Editing a minibinder against a phage tail assembly protein

The target is a phage tail assembly protein from an unclassified Streptomyces, possibly just one domain of it: MASYSLDDIRTAAEARYGSTDIDLGAETVRLLNPLRLPKERRDQLAKLQDRMSAEDADQELLLSEAIRLVAERPTSADALLEAVSGDLALLAEIFDAYGRSTQLGEASASAA

The starting design is a minibinder of 85 residues: SYDELIDELFDELYEEIRPEVPDELEDDLEDAFDDIYDQFRRFVRRNFPDDDEESRRNIRIYFAAYRFQAQLAIIRILLEDLENQ

Backbone model:
């Protein structure tokens, strides 16, 4: 009979659906795997995606809003966005790292 | 034109993401990718009418938004499949 503590289950979820951690020196900003977000924030991400699909969408603004939705803490999102300081290339590199490190499903086979 | 660049970016993205999606959801994944591909192609055509190196760099930068959209689409597909099980 298998018995799991909540801590064991939490550890397994963090291993499979880990965060993307960005070290700012003074603090570490944790961007959560979307599957770890509460339903309310997942719903807000769905609305954000709909806004991003609009032809005239301001993609830079919407990526900044996405940071606020996936960050573990809102104040951490503010710190990251201040460090980025409007540098779109840096924002893009953050999302590239986030995309590559965020496992979404059945991950044992990587073709990369 | 930028068609070769756009195709390369989406081919690389599909190769990274396809293993994370069950085979029975491949058609849903391809439909989502086709939609996002069309959106990016229209965005590029509208915003970068001339082919030059600065534009190609900016296109790669803006691709980050469409990569994120693809990731969100996959999450939506996976969650909807679980709800229908």

Every structure and every change in binding described here comes from computation, not from experiment.

The site on the target combines a largely hydrophobic helical surface (Leu45, Met52, Leu63, Leu88, Phe95, Tyr98) with polar Gln49 and Gln59 and loops bearing Glu55 and Leu104. The binder lays its third helix along this surface, while its first two helices reach the loops. Below, target residues are marked as such, and all others belong to the binder. Each step is compared with the working design, the best one so far.

Step 1. What do p.Glu16Asp and p.Glu20Leu, both in the first helix, do to the binder's affinity for the target?

Result: They lower the predicted affinity. Glu16 forms a salt bridge with target Arg100, whereas the shorter Asp only grazes target Ser108. Glu20 hydrogen-bonds to the backbone of target Leu104; Leu rests against that residue but cannot make the bond. Either loss could be responsible.

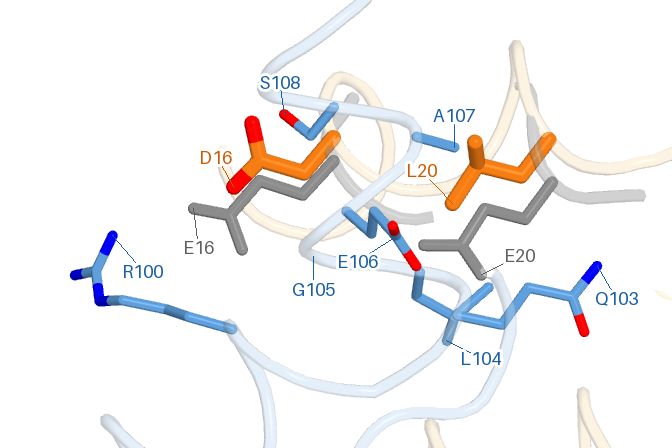
Edits p.Glu16Asp and p.Glu20Leu near target Arg100, Leu104 and Ser108, with old side chains gray, new ones orange and target residues blue. Throughout, dashed lines are the polar contacts of just the one model drawn; the text follows the consensus of the predictions, so the two can differ.

Step 2. Does p.Glu20Met sacrifice binding strength?

Result: Yes, predicted strength falls. Met lies against target Gln103 instead of bonding to the loop backbone, and Ile75 loses touch with target Leu104. Nonpolar contact seems a poor substitute for a polar group here.

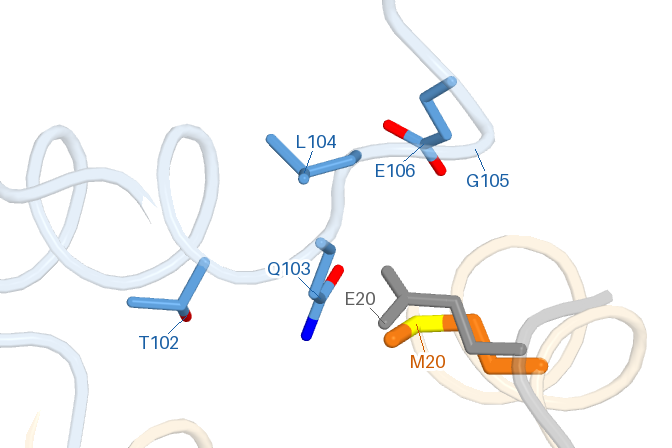
Edit p.Glu20Met beside target Gln103 and Leu104.

Step 3. Compared with the working design, does p.Ala73Ser in the third helix improve binding?

Result: Yes, modelled binding improves. Ala hardly reaches target Gln49, but Ser adds a hydroxyl that hydrogen-bonds to it, and Gln69 now packs against the same residue. These gains apparently outweigh Arg76 losing its salt bridge to target Asp50 and its bond to the backbone of target Ala46. Ser73 joins the working design.

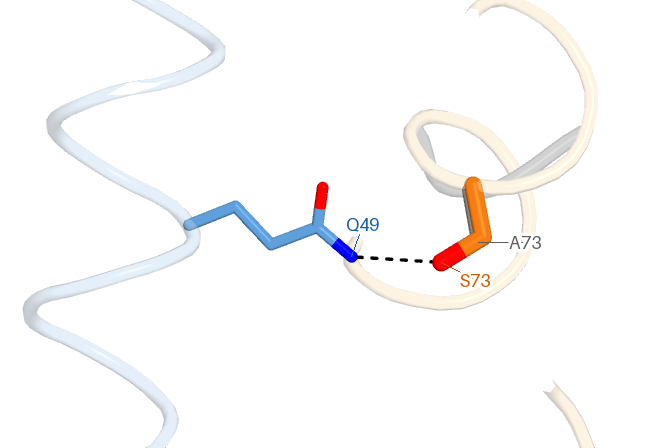
Edit p.Ala73Ser beside target Gln49.

Step 4. What do p.Glu20His and p.Gln69Met do to affinity?

Result: They lower it sharply in the prediction, which finds no reliable bound arrangement. In the working design, Glu20 bonds to the backbone of target Leu104 and Gly105, and Gln69, midway along the third helix, sits against target Gln49 and Met52. The new contacts cannot be read, and this step alone cannot separate the edits.

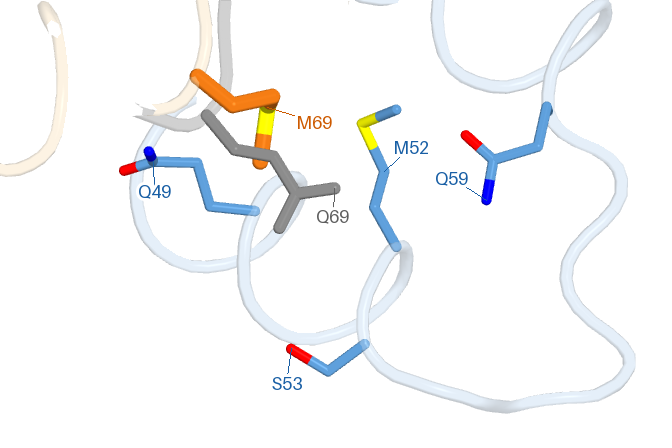
Edit p.Gln69Met with target Gln49, Met52, Ser53 and Gln59.

Step 5. Does p.Ile61Val, early in the third helix, cost binding strength?

Result: Yes, some computed strength is lost. Val touches target Leu88 and Ala89 just as Ile does, but with one carbon fewer it probably fills this hydrophobic patch less well. Gln69 also stops packing against target Gln49.

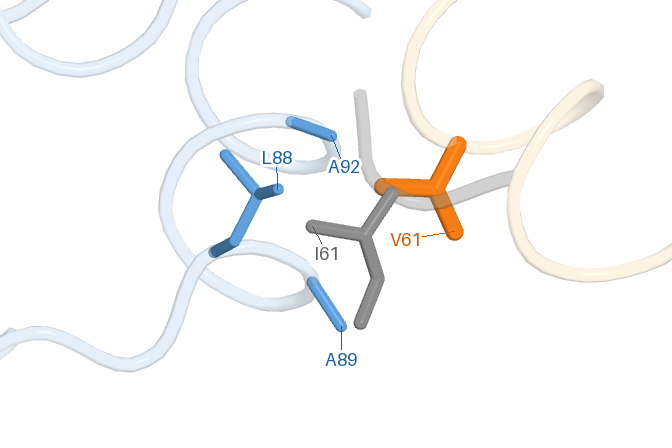
Edit p.Ile61Val with target Leu88, Ala89 and Ala92.

Step 6. Does the p.Glu20Arg version bind better than the working design?

Result: No, predicted binding is on a par. Arg gives up the bonds to the backbone of target Leu104 and Gly105 and forms a salt bridge with target Glu106. One polar attachment seems to replace another, even with the charge reversed. Glu20 stays.

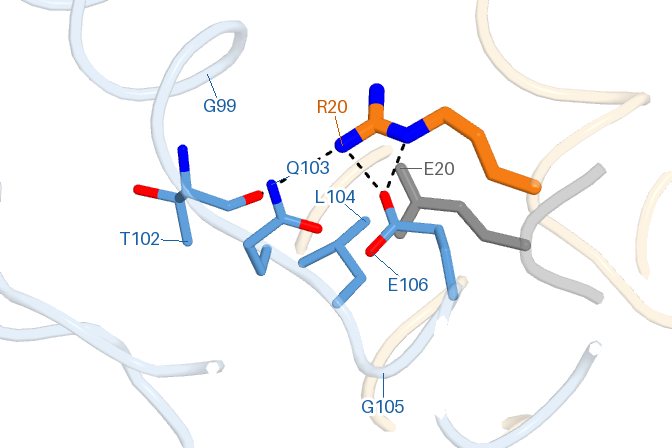
Edit p.Glu20Arg with target Leu104, Gly105 and Glu106.

Step 7. How do p.Phe68Arg and p.Leu72Ile, both in the third helix, affect affinity?

Result: Predicted affinity drops steeply, and the binder cannot be placed with confidence. Phe68 nestles among target Met52, Leu63, Ala66, Phe95 and Tyr98, while Leu72 meets target Leu45 and Gln49. Burying a charge in that oily pocket is probably costly, but Ile, which branches close to the backbone, may also fit poorly.

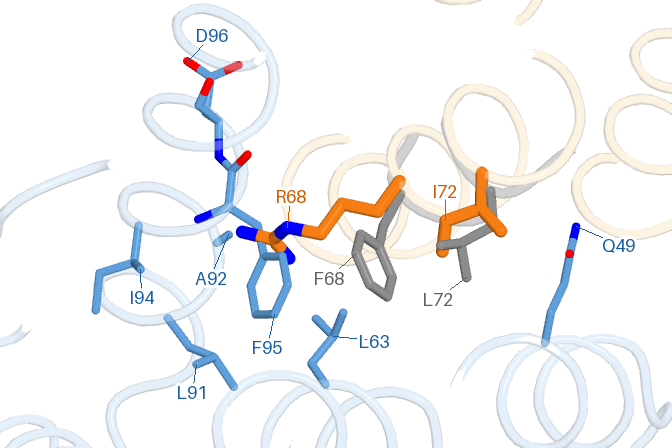
Edits p.Phe68Arg and p.Leu72Ile laid onto the working design's pose, with target Gln49, Leu63 and Phe95.

Step 8. Does p.Phe63Arg in the third helix sacrifice binding strength?

Result: No, predicted strength improves. Phe has no lasting contact with the target, whereas Arg forms a salt bridge with target Asp96, which seems to outweigh the positive charge of target Arg100 nearby. Phe43 also gains contact with target Gln59, and Glu20 with target Gln103 and Leu104. Arg63 is carried forward.

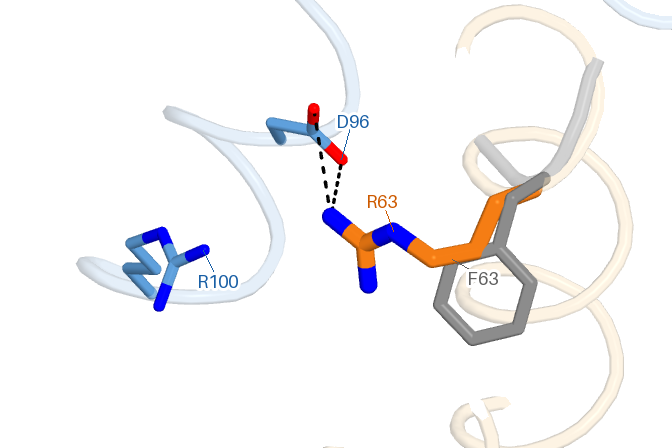
Edit p.Phe63Arg with target Asp96 and Arg100.

Step 9. Does p.Asp50Glu, in a binder loop, improve on the working design?

Result: No, computed binding is about level. Neither acid makes steady contact with the target. Elsewhere, the salt bridge from Glu16 to target Arg100 disappears at no evident cost, suggesting that it is dispensable. Asp50 stays.

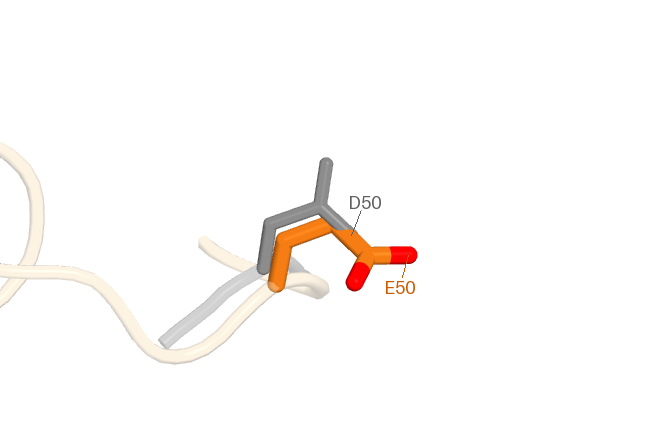
Edit p.Asp50Glu, with no target residue near enough to be drawn.

Step 10. What does p.Ala65Asn in the third helix do to affinity?

Result: It greatly lowers the predicted affinity. Asn meets target Gln59 and Leu63 as Ala does, but neighbouring Tyr66 loses both its hydrogen bond and its packing with target Gln59, and Arg46 leaves target Asp56. The larger, polar side chain probably crowds a tight spot. A new bond from Gln71 to the backbone of target Gly99 does not compensate.

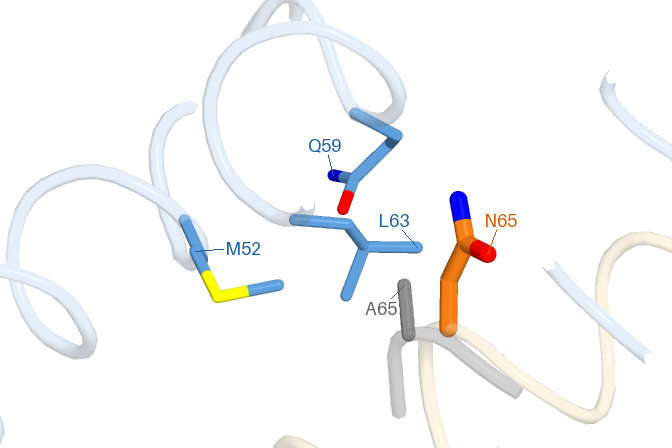
Edit p.Ala65Asn with target Met52, Gln59 and Leu63.

Step 11. Does p.Gln69Leu sacrifice binding strength?

Result: Yes, a great deal of modelled strength is sacrificed. The backbone hydrogen bond with target Gln49 survives, but Leu packs against target Leu63 instead of target Gln49 and Met52, and the binder shifts. Gln39 and Arg42 find new contacts, while Glu20 loses its bond to target Leu104 and Glu16 its salt bridge. The polar Gln may help hold the helix in register.

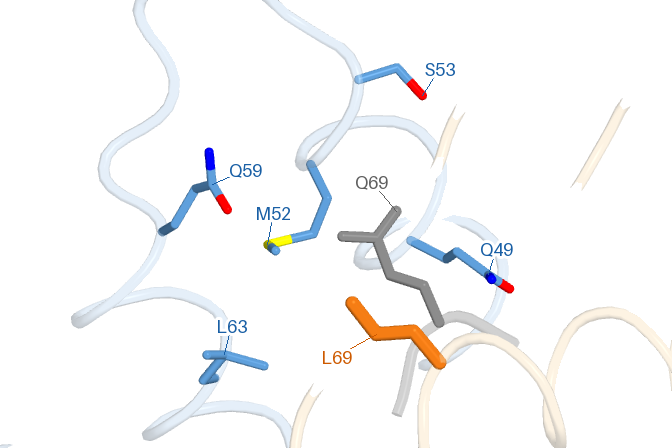
Edit p.Gln69Leu with target Gln49, Met52 and Leu63.

Step 12. Is binding improved in the p.Glu20Gln version?

Result: No, it is predicted to be much the same. Gln keeps the hydrogen bond to the backbone of target Leu104, though not the bond to target Gly105 or the packing along that loop. The negative charge appears unnecessary, but with no gain, Glu20 stays.

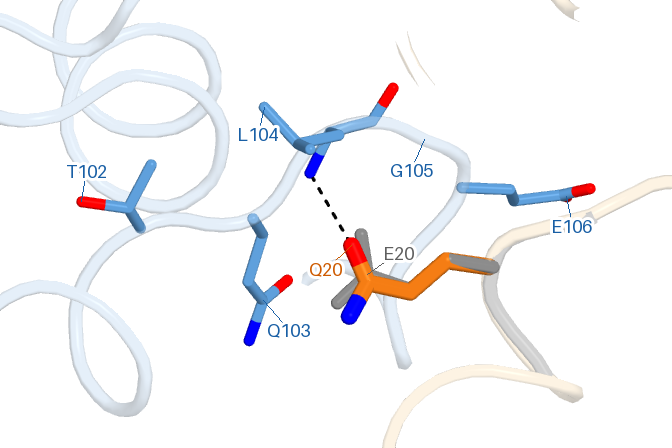
Edit p.Glu20Gln with target Gln103, Leu104 and Gly105.

Step 13. What does p.Arg67Ala in the third helix do to affinity?

Result: It lowers the computed affinity. Arg67 lies against target Gly99, close to the like charge of target Arg100. Ala removes that possible repulsion but no longer reaches the target, and Glu16, Glu20 and Arg46 also lose contacts. The long side chain seems to contribute more than its charge costs.

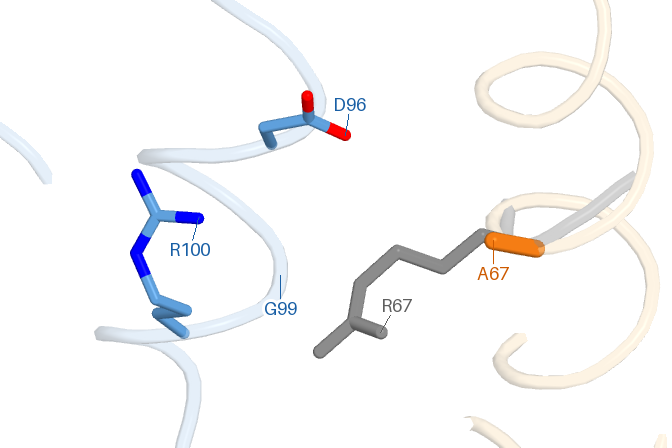
Edit p.Arg67Ala with target Asp96, Gly99 and Arg100.

Step 14. Do p.Arg46Lys in the second helix and p.Ile74Val in the third sacrifice binding strength?

Result: No, predicted strength improves. Like Arg, Lys lies along target Glu55 and Asp56 and forms a salt bridge with the former. Like Ile, Val touches target Leu104. The contacts do not explain the gain, and neither edit can be credited alone. Both enter the working design.

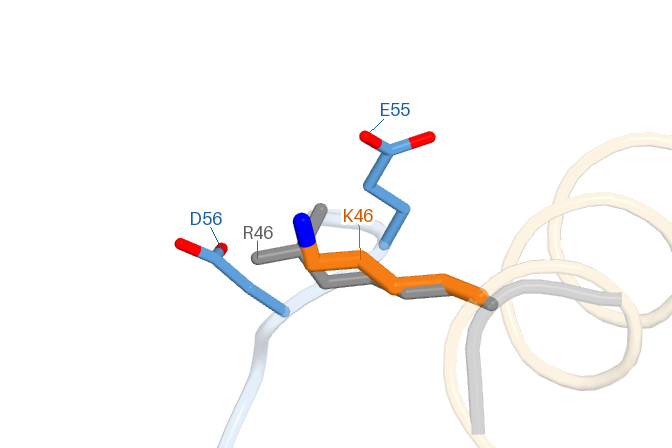
Edit p.Arg46Lys with target Glu55 and Asp56.

Step 15. Compared with the working design, do p.Glu20His and p.Gln71Leu improve binding?

Result: No, modelled binding is on a par. Position 20 exchanges its bonds to target Leu104 and Gly105 for a backbone hydrogen bond with target Ser108. In the third helix, Gln71 touches target Leu104, whereas Leu settles against target Tyr98 and Thr102. The exchanges seem to balance, and neither edit is kept.

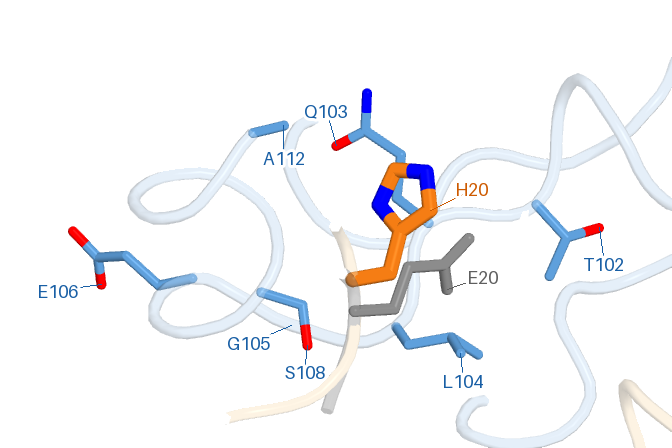
Edit p.Glu20His with target Leu104, Gly105 and Ser108.

Step 16. What do p.Ile17Leu in the first helix and p.Phe48Leu in a loop do to affinity?

Result: They lower the predicted affinity by a wide margin. Neither position steadily touches the target before or after, and Gln71 even gains a bond to the backbone of target Gly99, so the contacts offer no explanation. One or both edits may disturb the binder's own packing.

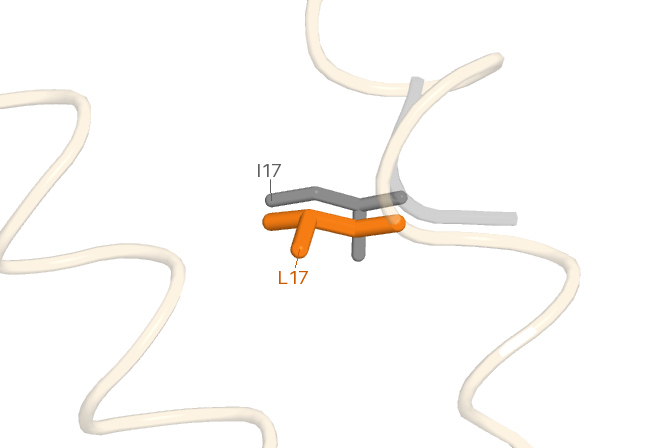
Edit p.Ile17Leu, with no target residue within drawing range.

Step 17. Does p.Glu20His on its own sacrifice binding strength?

Result: No, predicted strength is preserved. His rests against target Gly105 without the backbone bonds Glu makes, while Gln71 gains a hydrogen bond to target Thr102. Glu20 stays. This tolerance suggests that Met69 was the main problem in step 4, although the working design has changed since then.

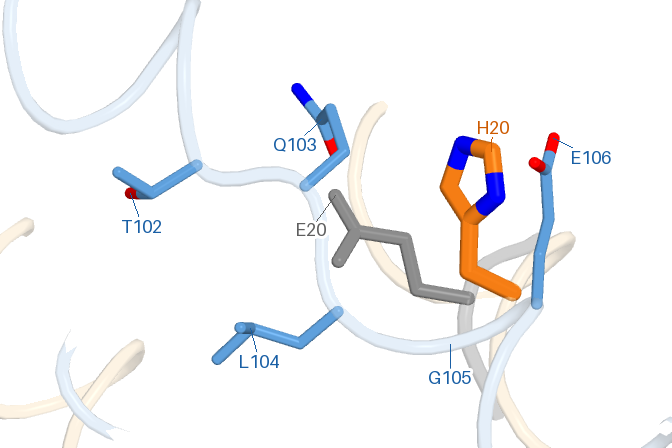
Edit p.Glu20His with target Thr102, Leu104 and Gly105.

Step 18. Does the version with p.Arg63Ile and p.Leu79Asn, both in the third helix, bind better?

Result: No, computed binding declines severely. In the working design, Arg63 now only brushes target Asp96, and Leu79 only brushes target Arg42; neither replacement keeps a steady contact. Asn47 loses its bond to the backbone of target Glu55, while Gln71 gains one to target Gly99. Such marginal contacts hardly explain so large a drop. Asn, a poor helix former, may weaken the fold, but the edits cannot be separated.

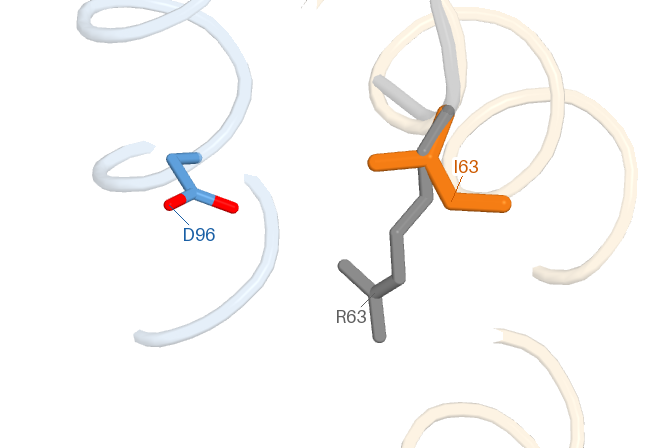
Edit p.Arg63Ile beside target Asp96.

The best design overall comes from step 14 and carries p.Arg46Lys, p.Phe63Arg, p.Ala73Ser and p.Ile74Val. It is predicted to bind far better than the starting design, and its interface is modelled with confidence.

Its sequence is: SYDELIDELFDELYEEIRPEVPDELEDDLEDAFDDIYDQFRRFVRKNFPDDDEESRRNIRIYRAAYRFQAQLSVIRILLEDLENQ

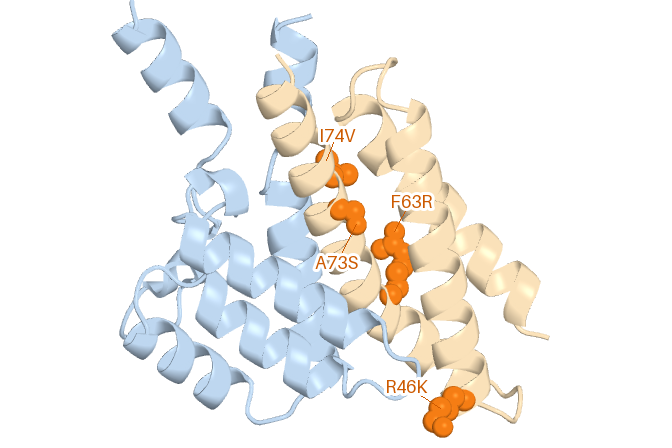
The whole final complex, with the target pale blue, the binder pale orange and the side chains that differ from the start as orange spheres.

What does this target want from a binder? The predictions favor a helix with a closely fitted hydrophobic face: Ile61 against target Leu88 and Ala89, a small Ala65 against target Gln59 and Leu63, Phe68 in the pocket by target Phe95 and Tyr98, and Leu72 against target Leu45. The last two were tested only together. Further along, nonpolar Val74, Ile75 and Leu78 gather around target Leu104.

Around that face, the predictions favor polar partners: Gln69 and Ser73 for target Gln49, Tyr66 for target Gln59, a positive charge at 46 for target Glu55, and Arg63 near target Asp96, although its salt bridge does not persist. Position 67 does better with Arg than with Ala. Position 20 accepts Glu, Gln, Arg or His, so it seems to need polarity more than a particular charge.

The predictions argue against nonpolar replacements at 20 and 69, a larger polar residue at 65, a smaller one at 61 and, less certainly, a charge at 68. They also call for care at positions with little or no target contact, such as 17, 48 and 79, which may support the binder's own fold.